# Side-chain changes in a minibinder against a peroxiredoxin family protein

A phenylalanine stands out on a helix near the C terminus of the target, a peroxiredoxin family protein, where it forms a hydrophobic patch with a tryptophan and an isoleucine. The starting 85-residue minibinder covered this patch, the end of a neighboring helix and the C-terminal tail.

Target sequence: MKGEKEANVQPKLELQEVVPYLNLPSSKGMDVNLWDFKQRKNLVLIFHHGRACPHCRKKLKELAGVYKEIQALEAEILAVSFDNFEDAKKQGEEDGLPFPLLLDQSRATTERFTFIDKSRSLPFPTVFITDKFGALRYQKIAEEAIELPNAIEILRWLIFIESECPECSHL

Starting binder: MARPRPRARIEGGILFASIEWTDRRGRTVEITLVLPFDALSILTSREAKRARARAVREAARSGRPVSDEVEVDGHRLRIRVRARR

Co-folded model of the target and the binder:
């Protein structure tokens, strides 16, 4: 059986470094700026194919099912695609997604964070997890959306981030 | 610093998590946490953070495993810490 497979590319981002700028329109009608979460929220950033991708929708619905737990760990989910506003709005409504769907129509944000799959003109499916300082703690760039971490794996990383004891290194 | 290796499972509504890292003195520190999955917010409370810090300090000082329990908003957090070279 084939195991899980990462996309065959070298990541653009480095662990422990602050992730790039992001300011995008959203399915909720307001622009979302990554800077607004600094010092307030851990972030789960997901680059996906949008409403037409069944595996992407399944992954986002799994996260919706644990959204209460994600919020309890002082985290937010931001899901980025190339979809237009109408398709993103429909996706959020049809799938009951409580978090914003961000629209990267210029593709510039996607290019800063990850890669575009030229054969499909869509992003490689990608998950990033940052702490409250915007520092990268986890990344996975995948060939297919089914290969992205599931909700429990994402929660595991958020639990780790919130369970660290940085003051203890002073002792 | 080597990548952290978090482990977590949920069984019967209870989260079992263990987290291991190397501190600045080169010691391997492992924290094991047990708490209700529907009360994860207690991990961010001051009480839980202080209890974890106390347990890590004591494990490092004594060289022995340290166990503690704290209660936050009616939910119990069990903490176990081990530090070794």
């Amino acid at each position: 059986m084939k195991g899980e497979k990462e996309a065959n590319v070298q990541p653009k981002l480095e662990l422990q470094e602050v992730v790039p700028y992001l300011n995008l329109p959203s399915s909720k009608g307001m622009d979302v700026n990554l800077w607004d979460f600094k010092q307030r929220k851990n972030l789960v950033l997901i680059f996906h194919h949008g409403r037409a991708c069944p595996h992407c929708r399944k992954k986002l619905k799994e996260l919706a099912g644990v959204y209460k737990e994600i919020q309890a760990l002082e985290a937010e989910i931001l899901a980025v695609s190339f979809d237009n506003f109408e398709d993103a709005k429909k996706q959020g409504e049809e799938d009951g997604l409580p978090f914003p769907l961000l629209l990267d129509q210029s593709r510039a944000t996607t290019e800063r964070f990850t890669f575009i799959d030229k054969s499909r003109s869509l992003p490689f499916p990608t998950v990033f997890i940052t702490d409250k300082f915007g520092a990268l703690r986890y990344q996975k760039i995948a060939e297919e959306a089914i290969e992205l971490p599931n909700a429990i794996e994402i929660l595991r990383w958020l639990i780790f981030i919130e369970s660290e004891c940085p003051e203890c290194s002073h002792l | 610093m080597a990548r952290p290796r978090p482990r977590a499972r949920i069984e019967g509504g209870i989260l079992f998590a263990s987290i291991e890292w190397t501190d600045r003195r080169g010691r391997t520190v492992e924290i094991t946490l047990v708490l209700p999955f529907d009360a994860l917010s207690i991990l961010t409370s001051r009480e839980a953070k202080r209890a974890r810090a106390r347990a890590v300090r004591e494990a490092a000082r004594s060289g022995r495993p340290v166990s503690d329990e704290v209660e936050v908003d009616g939910h119990r957090l069990r903490i176990r810490v081990r530090a070794r070279r």

All structures and effects described here were computed, and none was measured in an experiment. Each candidate was made by changing the parent, the best binder up to that point, and was compared with it.

(1) P6L with D23L scored above the starting design and became the parent. In the first strand, leucine kept proline's contacts with target R156, W157 and F160. In the second, L23 reached target L171, where the aspartate had had no steady partner. Either a more strand-compatible residue or the new hydrophobic contact could account for the gain.

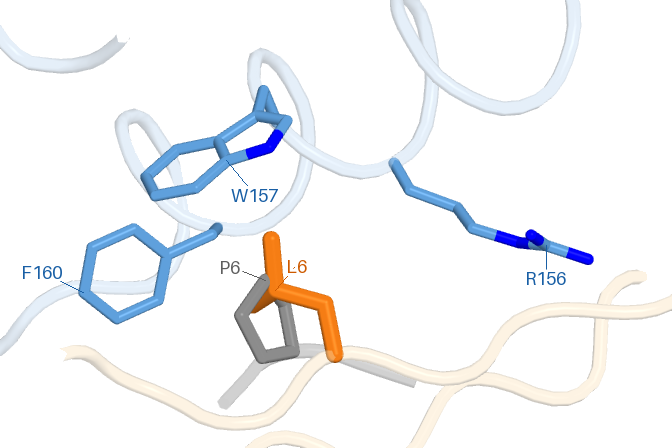
P6L beside target R156, W157 and F160, with the old side chain in gray, the new one in orange and target residues in blue. Dashes in these pictures mark polar contacts in a single prediction; a bond that most other predictions lack is treated as absent in the text.

(2) I10A with F37T had a negative predicted effect. Position 10 made no lasting target contact in either form, whereas the loop residue F37 had rested against target E69 and L155, and threonine reached neither. Lost aromatic packing is a likely cause, although alanine may also have loosened the binder's own fold.

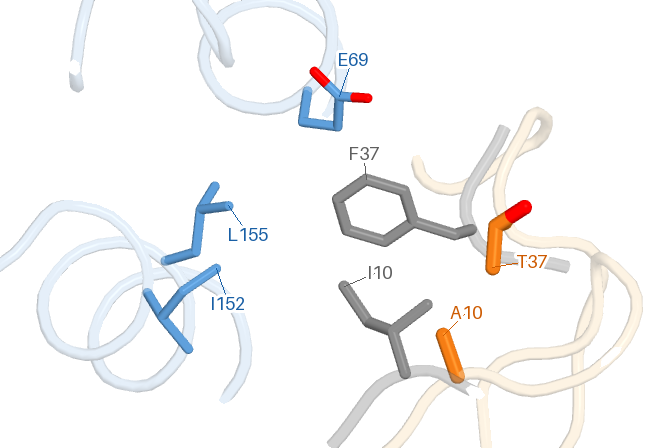
F37T and I10A, shown with target E69, I152 and L155.

(3) I19F came out ahead in the prediction and was carried forward. Isoleucine in the second strand had touched only target F160, while phenylalanine spanned I159, F160 and S163. The larger ring probably covered the hydrophobic face of the helix more fully. Binder R24 also gained a backbone hydrogen bond with target L171.

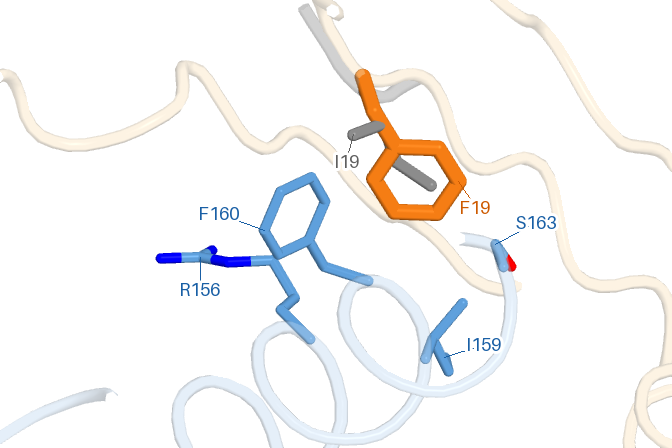
I19F with target R156, I159, F160 and S163.

(4) Predicted binding was stronger with I31L and T44I, and both entered the parent. L31, in the third strand, made a new contact with target S163. In the first helix, I44 gave up threonine's hydrogen bond to target E74 but still lay against E74 and E162, perhaps along their aliphatic stems. Neither change could be credited separately.

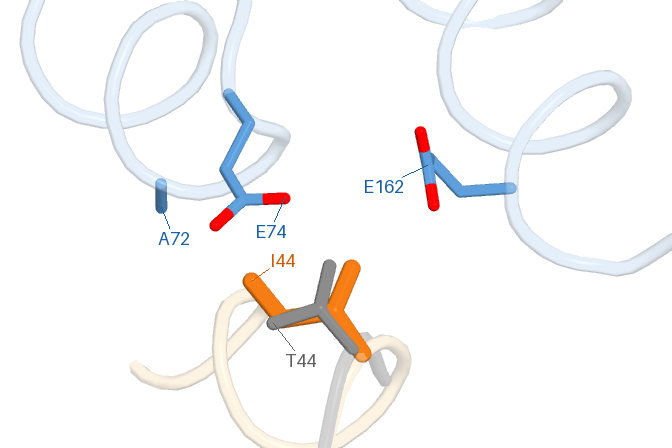
T44I with target A72, E74 and E162.

(5) L6Y scored far below the parent. Leucine had contacted target R156, W157 and F160, but tyrosine retained only R156, and nearby binder P4 lost target W157. The bulky, polar-tipped ring apparently did not fit against the aromatic patch. A new salt bridge from binder K49 to target E162 did not make up the loss.

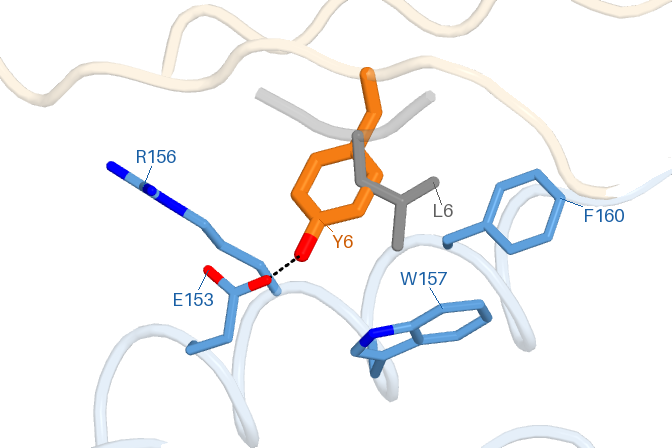
L6Y with target E153, R156, W157 and F160.

(6) The predicted effect of R25D with L43T was strongly negative. The loop residue R25 had hydrogen-bonded to the backbone of target H170, whereas aspartate only grazed L171, and binder R24 lost its backbone bond to target S169. Position 43 had only marginal contacts before and after. A loosened hold on the tail is a plausible cause, though threonine may also have disturbed the first helix.

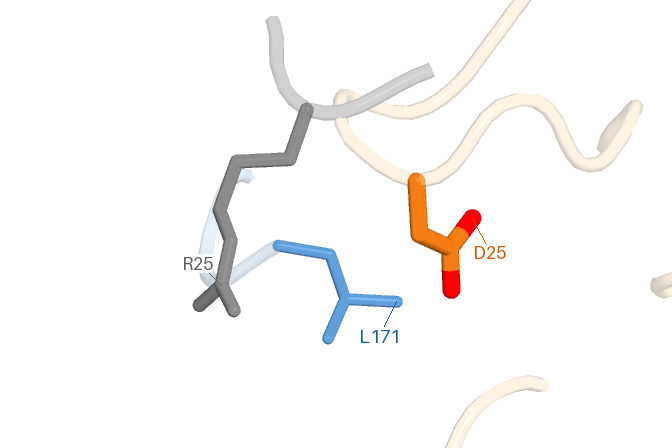
R25D near target L171, with the old binder superimposed on the new pose.

(7) L6I with L15Y came out behind in the prediction. I6 still met target R156, W157 and F160, and Y15, in the second strand, still met I159. Binder R27 lost target L171, but the contacts at the changed positions did not explain the decline.

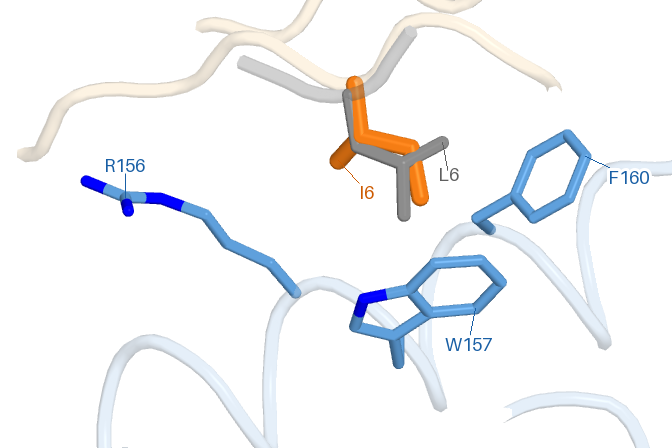
L6I with target R156, W157 and F160.

(8) L15I scored level with the parent and was not adopted. Its contact with target I159 became faint, while binder L43 settled against that residue, possibly compensating.

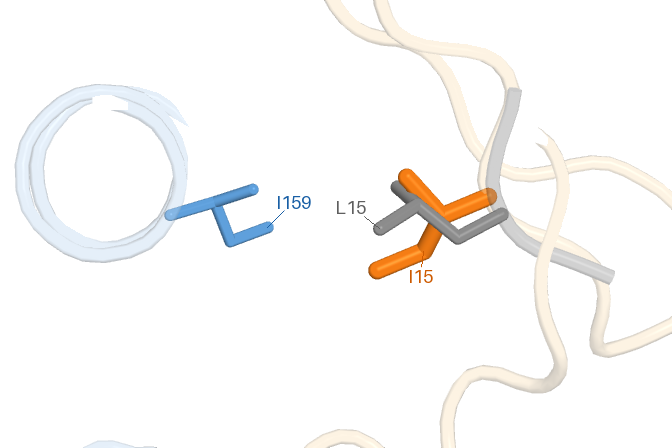
L15I beside target I159.

(9) R52Y with R85Y left the prediction essentially unchanged, and the parent was retained. In the second helix, Y52 stayed against target S163 but lacked arginine's hydrogen bonds to the backbone of E162 and S163. Binder K49 formed a bond to the target E162 backbone, which may have offset this. Position 85 remained outside the interface.

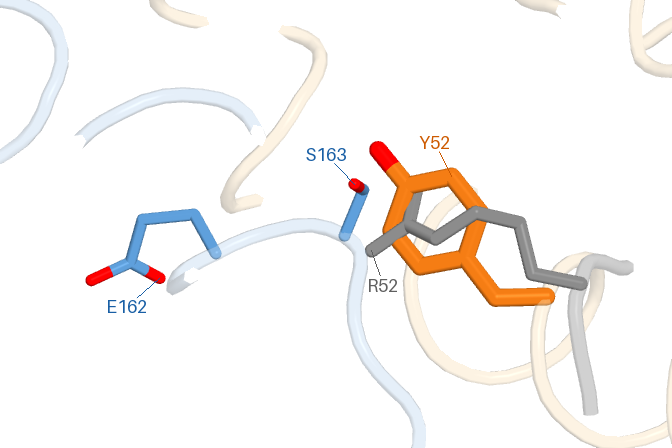
R52Y with target E162 and S163.

(10) Predicted binding was weaker with R7V and R25P. Position 7 only brushed target R156 in either form. Proline, which cannot donate a hydrogen bond, lost the contact with target H170, and the backbone bond between binder R24 and target S169 disappeared again. As in candidate 6, this suggested a role for R25 without isolating it.

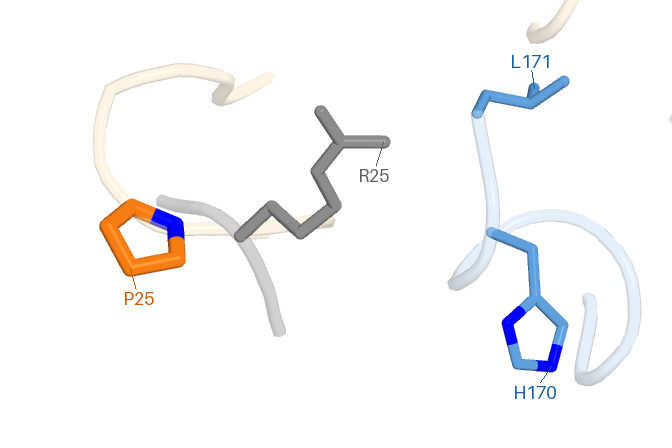
R25P with target H170 and L171.

(11) I44V was neutral in the prediction and was not kept. Valine preserved the contacts with target E74 and E162, so the extra carbon of isoleucine appeared dispensable.

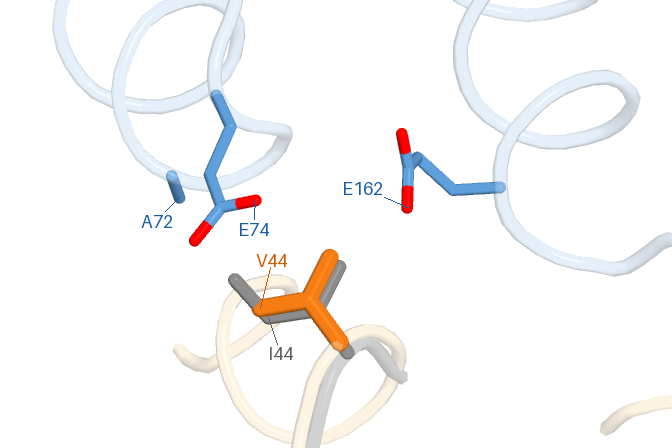
I44V with target A72, E74 and E162.

(12) R3E scored about the same as the parent, which stayed in place. This N-terminal loop position had no stable target contact with either side chain, which probably explains why reversing its charge mattered so little.

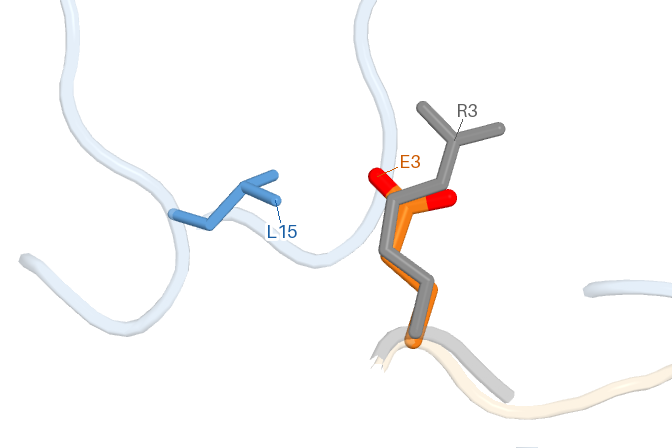
R3E shown with L15 of the target.

(13) Together, I44N and R52Y were expected to hurt binding. Asparagine gained a hydrogen bond to the backbone of target A72 but lost contact with E162, and tyrosine again removed the hydrogen bonds of binder R52. Because R52Y had been tolerated in candidate 9, the polar residue at 44 is the likelier cause, although the combined loss of contact with target E162 may have mattered.

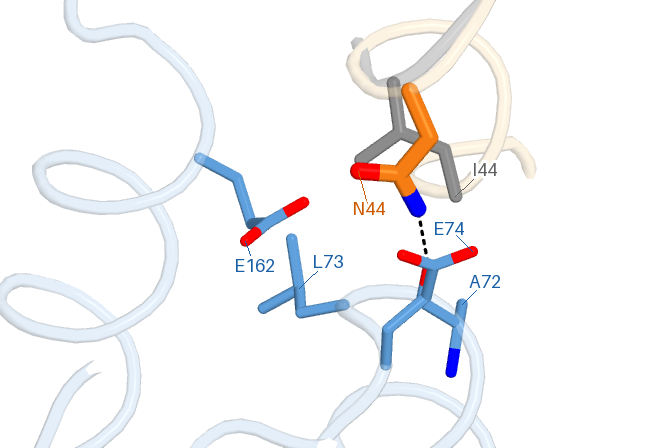
I44N with target A72, L73, E74 and E162.

(14) P4S with L15S fell far behind in the prediction. In the N-terminal loop, S4 kept target F160 but lost W157, and S15 no longer reached I159. The binder's contacts with target S169 also lapsed. Two small polar side chains probably left the hydrophobic patch poorly covered, though the share of each was unresolved.

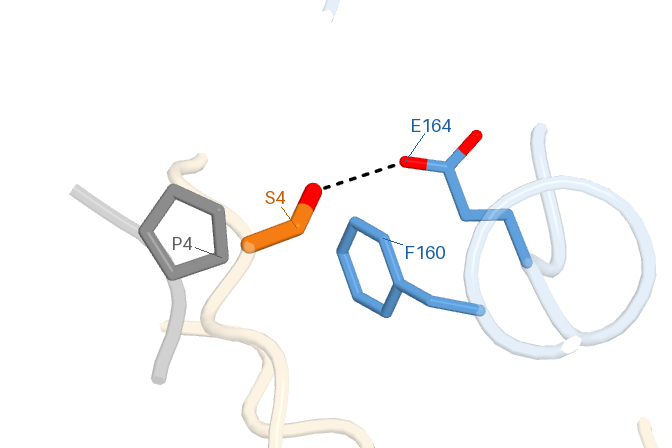
P4S with target F160 and E164, with the old binder superimposed on the new pose.

(15) F19H with F37L scored below the parent. Histidine kept target I159 and F160 but lost S163, and leucine kept target E69 but lost L155. Both replacements are smaller than phenylalanine, and histidine is more polar, so reduced hydrophobic coverage at either site could explain the result, in keeping with candidates 2 and 3.

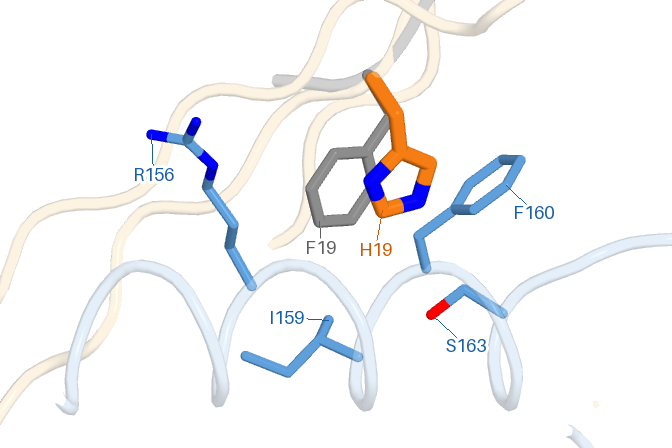
F19H with target R156, I159, F160 and S163.

(16) I44L with R57I had no appreciable predicted effect and was not adopted. L44 added target L73 to the existing contacts with E74 and E162. In the second helix, I57 lay against target C168, whereas arginine had skimmed E167 and L171. These gains may have been canceled as binder W21 and L23 lost target E164 and S169, respectively.

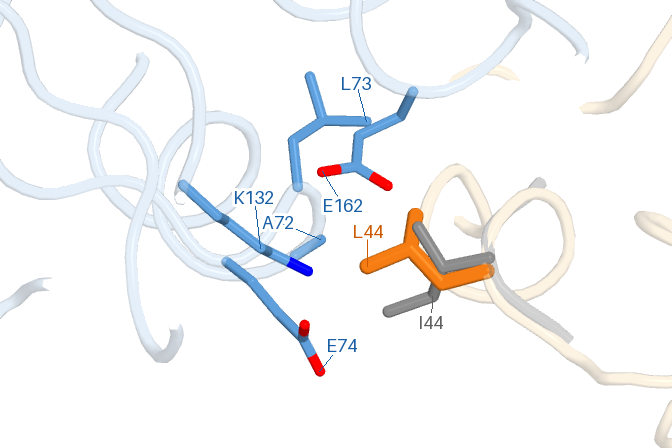
I44L with target A72, L73, E74, K132 and E162.

The best design overall was candidate 4, carrying P6L, I19F, D23L, I31L and T44I. It scored far above the starting design, and its interface was predicted with confidence.

Final binder: MARPRLRARIEGGILFASFEWTLRRGRTVELTLVLPFDALSILISREAKRARARAVREAARSGRPVSDEVEVDGHRLRIRVRARR

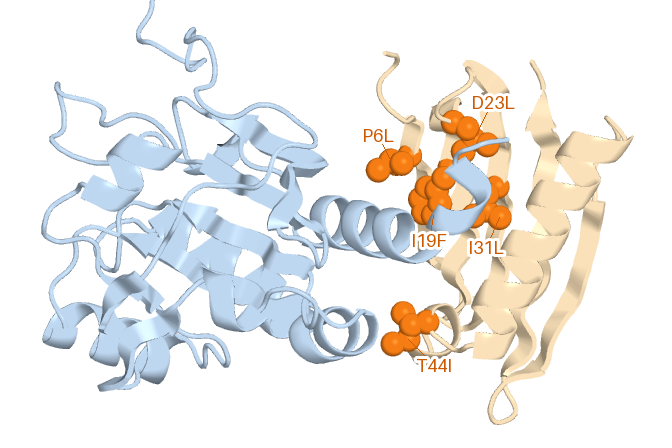
The final complex, with the target in pale blue, the binder in pale orange and side chains that differ from the start as orange spheres.

For this target, the predictions favor close hydrophobic coverage of the helix bearing W157, I159 and F160, supplied here by binder P4, L6, L15 and F19. The clearest evidence came from single changes, which favored phenylalanine over isoleucine at 19 and, by a wide margin, leucine over tyrosine at 6. Position 15 accepted leucine or isoleucine. Paired changes further suggest keeping phenylalanine at 37, against target E69 and L155, and an aliphatic residue at 44, against target E74 and E162, where isoleucine, valine and leucine were all tolerated.

At the target's tail, the predictions favor designs with binder L23 and R25 and with the loop's hydrogen bonds to the backbone of target S169 and H170 intact. Besides tyrosine at 6, they argue against serine at 4 and 15 together, smaller residues at 19 or 37, asparagine at 44, and aspartate or proline at 25, although most of these were tested only alongside a second change.